The target is an RNA-binding S4 domain-containing protein from unclassified Catenovulum.

Target sequence: MNIIVIKQQPIELYKLLKLEALVYGGGEAKMVIADGLVKLNGRTETQKRKKILAGDIIEFNGESFQVELAPDTELTADDLAEVERIKQLRQIEPAEPTTQTAKKPKRRPIQF

Starting nanobody, numbered sequentially along the chain: QVQLVESGGGVVQPGRSLRLSCAASGSISNIFKMGWYRQAPGKQRELVASIIIRSGRTNYADSVKGRFTISRDNSKNTMYLQMNSLKPEDTAVYYCYANTPGYGGGRRGEGKDYWGQGTQVTVSS

In silico complex, binder last:
């Protein structure tokens, strides 16, 4: 299990992949997310701007990454409010039927 | 088409050090992860250390933490394993390993694993 230490939350998924150098740039980040190659908390995530919080687990290229907040991080009031809103949405949002999570990517898979 | 060539194995006394090298060639720009595995006689091959190339993140087996260090020289396309405070239980064939990602192609898109031929490390008094 790899540890990603963040100094700010929430953080968008594609920015996290880029900042952590798991991809070469934002274009690759957006493509691998859209193509369904990234899991968030055990589920395929295709929204590049998905908000990531401490405690989340990201899976990519056969590696797992646990997100942790740096011990001395001071979040802004706006960020704290957004984190709490996201936690509340996650708490009351049931596991959706498969209709929303089964979207096909718009783009062809990346060729290597 | 990644070729991996190990070097630096040998016979050493307990408490001594060795440095293994792995030179990578071919289509190396797509390598995501490199590492070292080892296999002792009668045992399964096990991970020793790995490094995610783009990020520099490392992982170590518990048995080698604090004694072994994986590193890479990007200018030479060479990965190293510095092995300090060697013990008889470190005796094994050490294999260089590399993985390329399997982008594209639905659920069957998987990366490729590449292995070196192995180099023997023997720690004996």
């Amino acid at each position: 299990m790899n540890i990603i230490v963040i100094k700010q939350q929430p953080i968008e998924l594609y920015k996290l992949l880029k900042l952590e150098a798991l991809v070469y740039g934002g274009g690759e980040a957006k493509m691998v997310i859209a193509d369904g190659l990234v899991k968030l908390n055990g589920r395929t995530e295709t929204q590049k701007r998905k908000k990531i919080l401490a405690g989340d687990i990201i899976e990519f290229n056969g590696e797992s990454f646990q997100v942790e907040l740096a011990p001395d991080t001071e979040l802004t009031a706006d960020d704290l409010a957004e984190v709490e809103r996201i936690k509340q949405l996650r708490q009351i949002e049931p596991a959706e039927p498969t209709t929303q999570t089964a979207k096909k990517p718009k783009r062809r898979p990346i060729q290597f | 088409q990644v070729q991996l060539v190990e070097s630096g194995g040998g016979v050493v006394q307990p408490g001594r050090s060795l440095r293994l090298s792995c030179a990578a060639s071919g289509s190396i720009s797509n390598i995501f992860k490199m590492g070292w595995y080892r296999q002792a006689p009668g045992k399964q091959r096990e991970l020793v250390a790995s490094i995610i190339i783009r990020s520099g993140r490392t992982n170590y087996a518990d048995s080698v933490k604090g004694r072994f260090t994986i590193s890479r020289d990007n200018s030479k396309n060479t990965m190293y394993l510095q092995m300090n405070s060697l013990k008889p239980e470190d005796t094994a064939v050490y294999y260089c390993y590399a993985n390329t990602p399997g982008y594209g192609g639905g659920r069957r898109g998987e990366g490729k694993d590449y292995w070196g031929q192995g180099t023997q490390v023997t720690v004996s008094s």

All structures and changes in binding here come from prediction, not measurement.

Step 1 puts phenylalanine in place of the binder's Ser29, in CDR1, and alanine in place of Ser55, in CDR2. The pair is predicted to boost binding and becomes the baseline. Ser29 made a backbone hydrogen bond to the target's Tyr24, whereas Phe29 has no persistent contact in this model. Ala55 grazes the target's Glu20 and Ala21, as serine did, and now also Leu22. These small differences do not explain the gain.

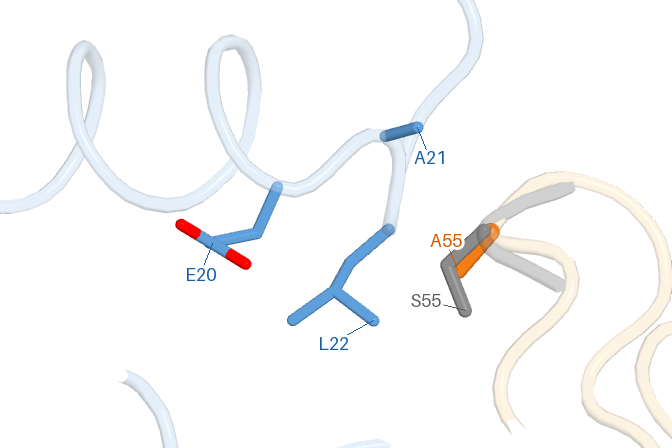
Alanine in place of Ser55 beside the target's Glu20, Ala21 and Leu22, with the old side chain gray, the new one orange and target residues blue. These views use one predicted model apiece and draw its polar contacts as dashes; the text counts only contacts that most of the models share.

Step 2 tries valine in place of Phe32, in CDR1, and tyrosine in place of Arg54, in CDR2. Predicted binding diminishes sharply, and no reliable pose emerges. In the baseline, Phe32 rests against the target's Phe60 and Asn61, while Arg54 lies along Val23 and Tyr24 and forms a salt bridge with Glu28. Valine has less reach and tyrosine lacks the positive charge, so either could be responsible. Both are dropped.

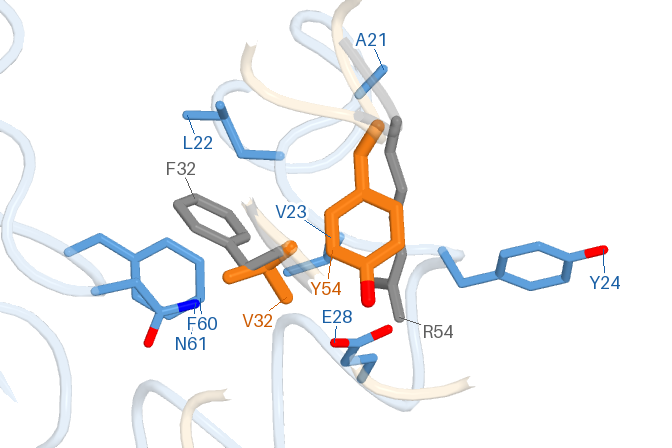
Tyrosine in place of Arg54 and valine in place of Phe32, overlaid on the baseline pose near the target's Tyr24, Glu28, Phe60 and Asn61.

In step 3, threonine in place of Lys33, in CDR1, and tryptophan in place of Arg108, in CDR3, are predicted to diminish binding, so the baseline stays. Lys33 packed against the target's Glu63 and formed a salt bridge with it; threonine offers only a hydrogen bond. Arg108 held the target's Asp35 through packing, a salt bridge and a hydrogen bond to its backbone, while tryptophan finds no lasting partner. The pose shifts, bringing the binder's Phe32 against the target's Leu22. Losing two charge pairs probably outweighs that addition.

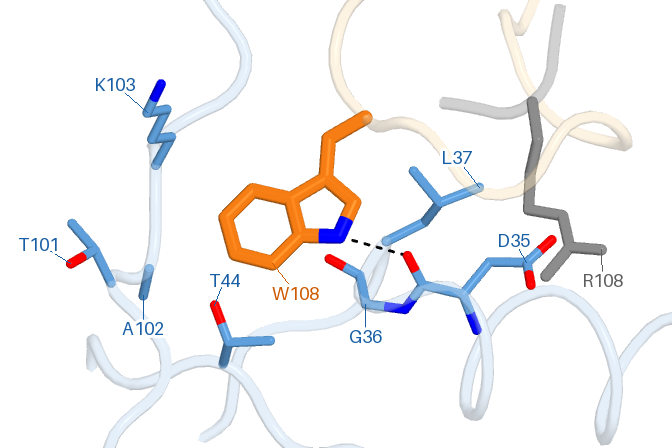
Tryptophan in place of Arg108 near the target's Asp35, Gly36 and Leu37, with the old binder overlaid on the new pose.

Step 4 combines tyrosine in place of Ile52, in CDR2, with serine in place of Thr100, in CDR3. This is predicted to diminish binding greatly and is discarded. Ile52 sits against the target's Glu63 and Phe65, whereas Thr100 has no regular contact. The variant cannot be placed with confidence. A bulky ring may not fit where isoleucine does, though an effect of serine on the loop cannot be excluded.

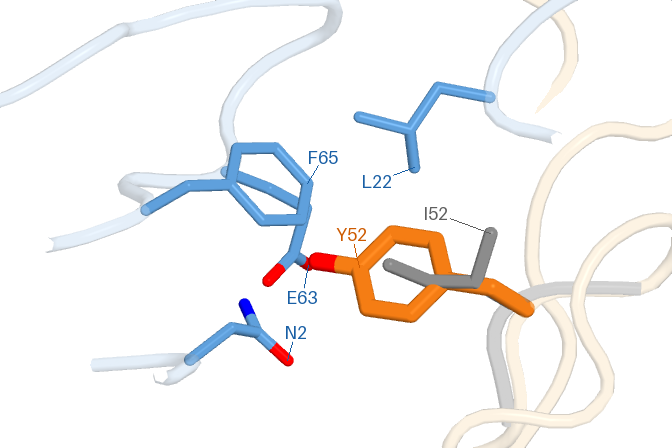
Tyrosine in place of Ile52, overlaid on the baseline pose near the target's Leu22, Glu63 and Phe65.

With threonine in place of Arg54 and leucine in place of CDR3's Gly109, step 5 is predicted to diminish binding and is not kept. Thr54 still packs against the target's Tyr24 and gains a hydrogen bond to the backbone of Ala21, but gives up Val23 and the Glu28 salt bridge. Leu109 loses glycine's faint contact with the target's Leu37. The binder's Tyr103 also loses its hydrogen bond to Glu28, so the weakened hold on that helix residue may explain the result.

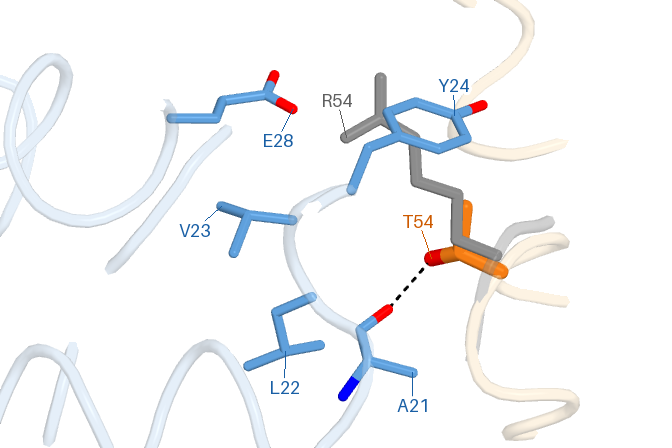
Threonine in place of Arg54 beside the target's Ala21, Val23, Tyr24 and Glu28.

Step 6 places glutamine in place of Arg54 and phenylalanine in place of Tyr103, in CDR3. Binding is predicted to diminish steeply, leaving the baseline unchanged. Besides hydrogen bonding to the target's Glu28, Tyr103 packs against Glu28, Met31, Val32, Leu37 and Phe60, a largely hydrophobic patch. Phenylalanine keeps the ring but lacks the hydroxyl, and glutamine cannot form a salt bridge. Both links to Glu28 are thus undermined together, which may be why no dependable pose is found.

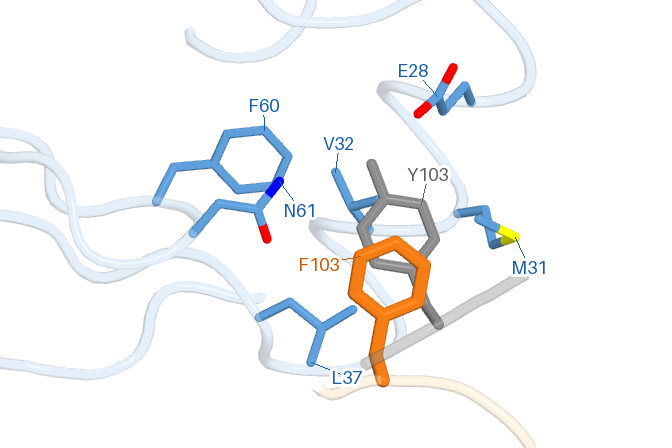
Phenylalanine in place of Tyr103, overlaid on the baseline pose near the target's Glu28, Met31, Val32, Leu37 and Phe60.

Step 7 brings glycine in place of Ala55 and glutamine in place of Tyr103. The pair is predicted to diminish binding severely and is set aside, with its pose uncertain. Glutamine can form hydrogen bonds, but it is a poor substitute for a broad ring against the target's Met31, Val32 and Phe60. Ala55 only skims the target, although glycine could make CDR2 more flexible.

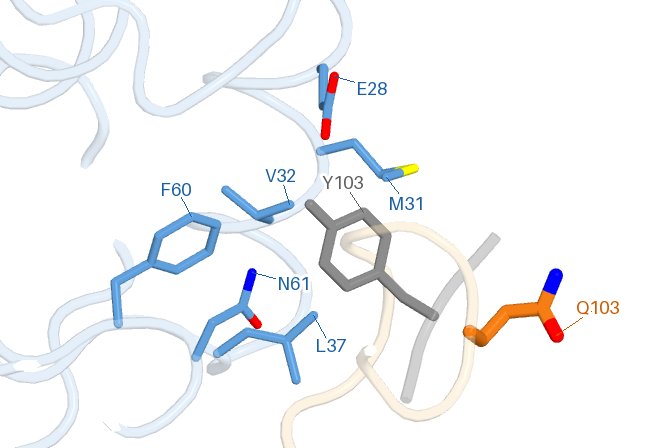
Glutamine in place of Tyr103, overlaid on the baseline pose near the target's Glu28, Met31, Val32 and Phe60.

For step 8, the mutations are arginine in place of Ile52 and lysine in place of Arg108. Predicted binding diminishes heavily, and neither is retained. With no trustworthy pose, we can reason only from the old contacts. The target's Glu63 might seem to invite arginine, but Ile52 also supplies a compact nonpolar surface against Phe65. Lysine preserves the charge facing the target's Asp35, yet may not reproduce arginine's hydrogen bonding.

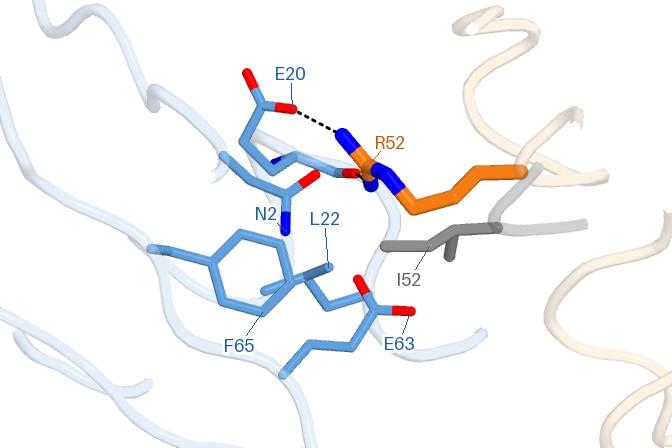
Arginine in place of Ile52 near the target's Glu20, Leu22, Glu63 and Phe65.

Leucine in place of Phe32 and tyrosine in place of Ile52 make up step 9, which is predicted to diminish binding strongly and is dropped. No convincing pose results. Leucine removes the ring that meets the target's Phe60 and Asn61, while tyrosine adds bulk beside Glu63 and Phe65. Tyr52 has now fared poorly with two different partners, which casts suspicion on it without clearing Leu32.

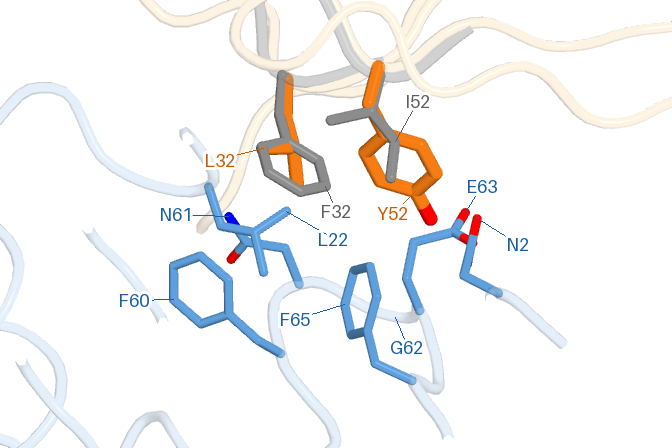
Leucine in place of Phe32 and tyrosine in place of Ile52, overlaid on the baseline pose near the target's Phe60, Asn61, Glu63 and Phe65.

Step 10 tests glutamine in place of Ile52 with tyrosine in place of Gly109. Binding is predicted to diminish by a wide margin, and the baseline holds. The variant has no well-defined pose. Glutamine would put a polar amide where isoleucine meets the target's Phe65, and tyrosine would need much more room than glycine near the target's Leu37. Either mismatch could be enough.

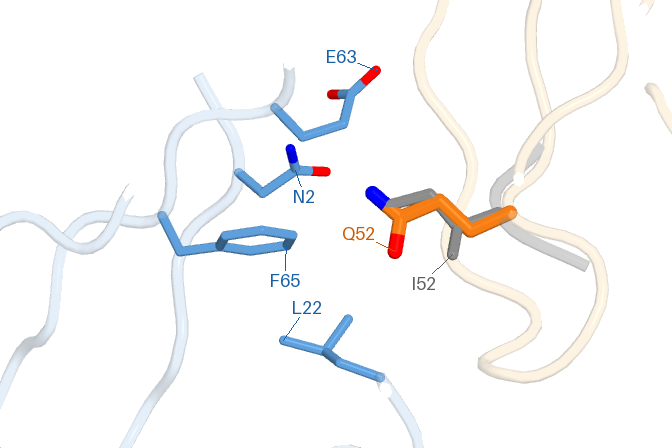
Glutamine in place of Ile52, overlaid on the baseline pose near the target's Leu22, Glu63 and Phe65.

In step 11, tyrosine in place of Phe32 and arginine in place of Ala55 are predicted to diminish binding drastically, and both are discarded. Tyrosine adds only a hydroxyl, but that group may lack room or a partner near the target's Phe60 and Asn61. Arginine might pair with the target's Glu20, or might crowd a spot where alanine makes only light contact. The pose is too uncertain to distinguish these possibilities.

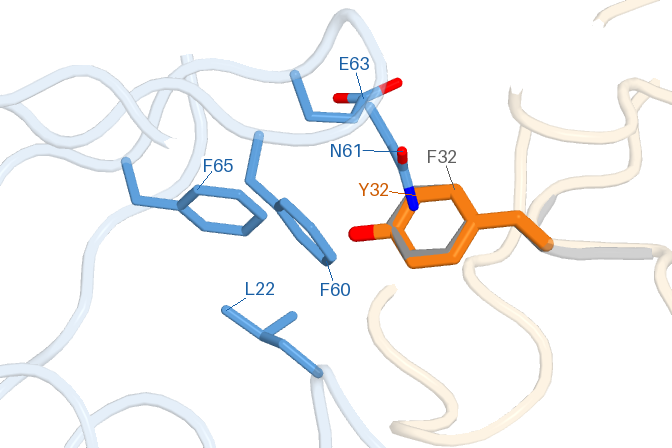
Tyrosine in place of Phe32, overlaid on the baseline pose near the target's Leu22, Phe60, Asn61 and Glu63.

Step 12 pairs leucine in place of Ile52 with glutamine in place of Tyr103. It is predicted to diminish binding and is not carried forward. This time the complex can be read: Leu52 preserves the packing against the target's Glu63 and Phe65, and the binder's Arg57 gains contact with the target's Asn2. Gln103, however, keeps none of tyrosine's contacts, making it the likelier cause. The milder loss than in step 7 shows that the accompanying mutation matters too.

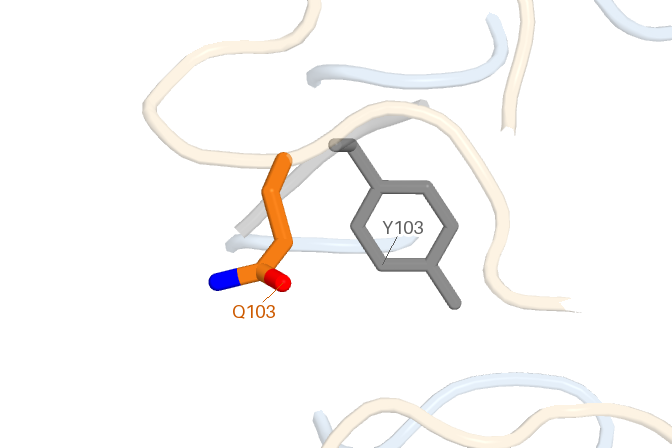
Glutamine in place of Tyr103, with the old binder overlaid on the new pose and no target residue near enough to draw.

Step 13 uses valine in place of Ile52 and methionine in place of Tyr103. A large drop in binding is predicted, so the baseline remains. Both side chains are hydrophobic, yet no reliable pose forms. Valine is a carbon short of isoleucine and may reach the target's Phe65 less well, while methionine offers neither a flat ring for the patch around Val32 nor a hydroxyl for Glu28.

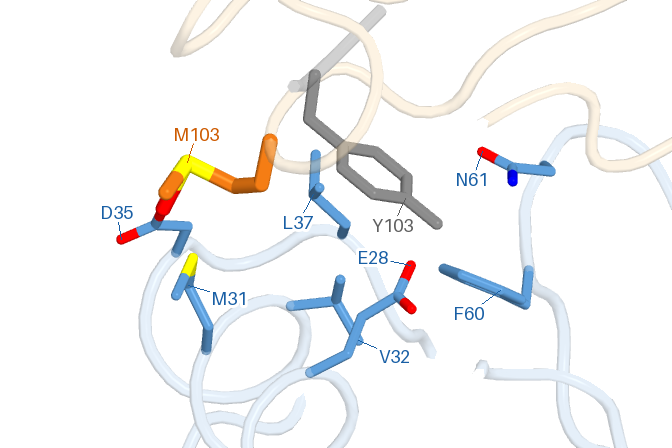
Methionine in place of Tyr103 near the target's Glu28, Met31, Val32, Leu37 and Phe60.

With proline in place of CDR2's Arg57 and methionine in place of Tyr103, step 14 is predicted to diminish binding sharply and is dropped. Arg57 hydrogen bonds to the backbone of the target's Ile3, packs against Ile4 and forms a salt bridge with Glu20. Proline has neither the charge nor a hydrogen bond donor, and it constrains the backbone. The pose is unresolved, but Met103 gave a similar result in step 13, so proline's share is unknown.

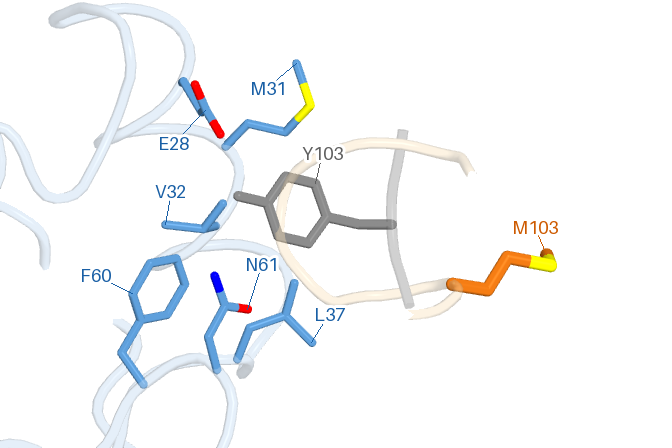
Methionine in place of Tyr103 beside the target's Glu28, Val32, Phe60 and Asn61.

Step 15 sets valine in place of Ile52 and glutamate in place of Arg108. Predicted binding diminishes greatly, and the pair is left behind. No credible pose is obtained. Glutamate would face the target's Asp35 with a like charge, plausibly turning attraction into repulsion, while valine may again thin the packing against the target's Glu63 and Phe65.

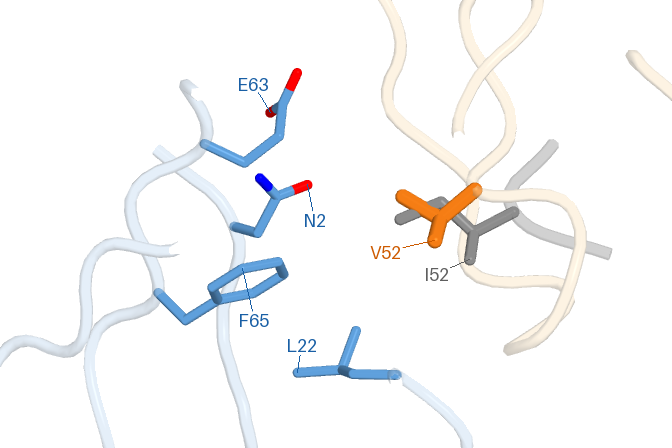
Valine in place of Ile52 near the target's Leu22, Glu63 and Phe65.

Step 16 introduces phenylalanine in place of Pro101 and serine in place of Gly111, both in CDR3. Together they are predicted to boost binding greatly and become the baseline. Pro101 only brushed the target's Asn61, whereas Phe101 packs against Val32, Leu37, Phe60 and Asn61. Gly111 had no stable contact, but Ser111 hydrogen bonds to Asn61, as the binder's Asn99 now does too.

Other binder residues adjust. Phe32 gains contact with the target's Glu63, and Tyr103 gives up Glu28 and its packing on Leu37 while gaining a hydrogen bond to the backbone of Val32. Its bond to Glu28 is therefore dispensable in this setting. Fuller coverage of the hydrophobic patch and new bonds to Asn61 probably both help, although their shares cannot be separated.

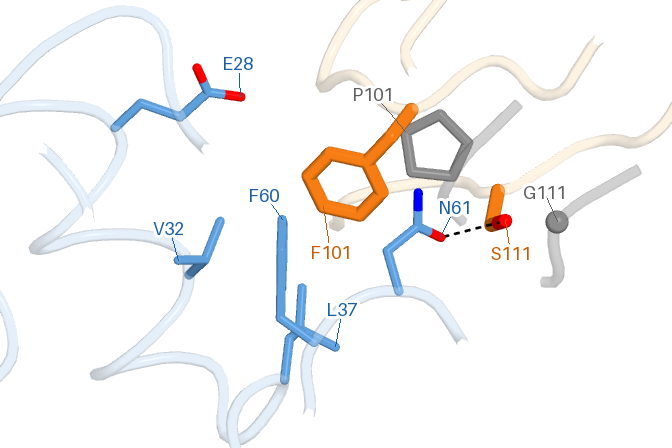
Phenylalanine in place of Pro101 and serine in place of Gly111 beside the target's Val32, Leu37, Phe60 and Asn61.

In step 17, arginine in place of Lys33 and alanine in place of Gly109 are predicted to boost binding, and both join the baseline. Arg33 keeps lysine's salt bridge to the target's Glu63, packs against that residue and adds a hydrogen bond to the backbone of Asn61. Its guanidinium group can serve several acceptors at once. Ala109, like glycine, just grazes the target's Leu37, so the contacts point to arginine without isolating it.

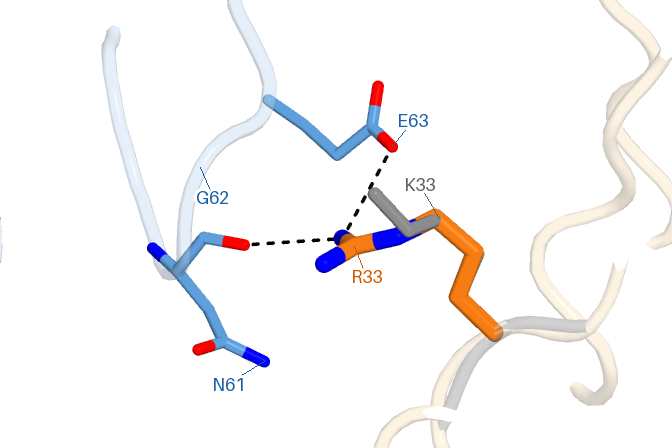
Arginine in place of Lys33 beside the target's Asn61, Gly62 and Glu63, with the old binder overlaid on the new pose.

Step 18 puts serine in place of Phe29 and proline in place of Tyr103. Binding is predicted to diminish steeply, and neither mutation is kept. In this baseline, Phe29 makes a backbone hydrogen bond to the target's Tyr24, while Tyr103 packs against Met31 and Val32 and hydrogen bonds to Asp35. The variant has no dependable pose. Ser29 made the same backbone bond in the starting design, so suspicion falls on proline, which removes the aromatic ring and may reshape CDR3.

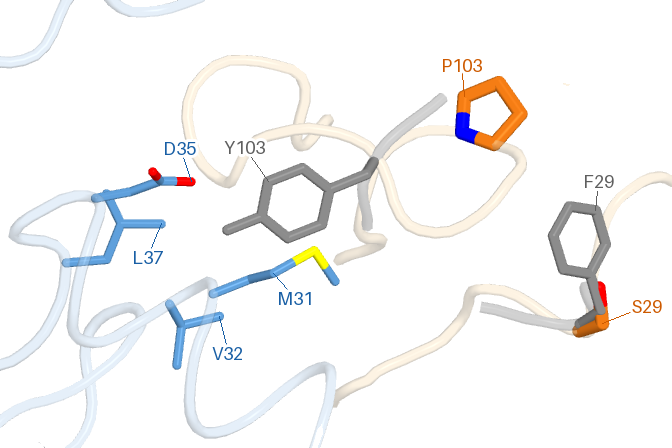
Proline in place of Tyr103 and serine in place of Phe29, overlaid on the baseline pose, with the target's Met31, Val32, Asp35 and Leu37 drawn.

The best design is the one from step 17, carrying Phe29, Arg33, Ala55, Phe101, Ala109 and Ser111. Its interface is modelled with confidence, and it is predicted to bind far better than the start.

Final sequence: QVQLVESGGGVVQPGRSLRLSCAASGSIFNIFRMGWYRQAPGKQRELVASIIIRAGRTNYADSVKGRFTISRDNSKNTMYLQMNSLKPEDTAVYYCYANTFGYGGGRRAESKDYWGQGTQVTVSS

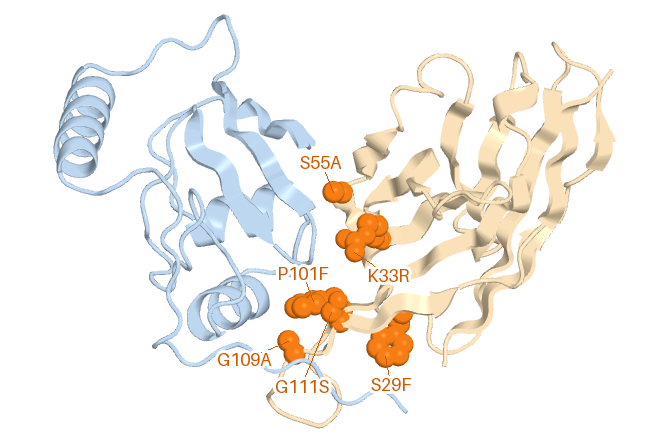
The whole final complex, with the target pale blue, the binder pale orange and side chains that differ from the start as orange spheres.

The predictions favor aromatic coverage of the target's Met31, Val32, Leu37 and Phe60, supplied by the binder's Phe101, Tyr103 and Phe32. Beside these, they favor a medium-sized aliphatic residue at binder position 52, preferably isoleucine, against the target's Glu63 and Phe65.

They also favor polar partners around this core. The binder's Asn99 and Ser111 hydrogen bond to the target's Asn61, Arg33 links that residue's backbone with Glu63, and Arg57 links Glu20 with the backbone of Ile3. Arg54 lies along the target's Val23 and Tyr24, hydrogen bonding to Tyr24 and the backbone of Leu22. Arg108 is less certain: variants replacing it fared worse, but it is not among the final design's main contacts.

The predictions argue against replacing Phe32 or Tyr103, putting bulky or polar residues at position 52, removing the binder's positive charges near target acids, and going beyond alanine in size at positions 55 and 109. Because every step changed two residues, these preferences are inferences from paired mutations.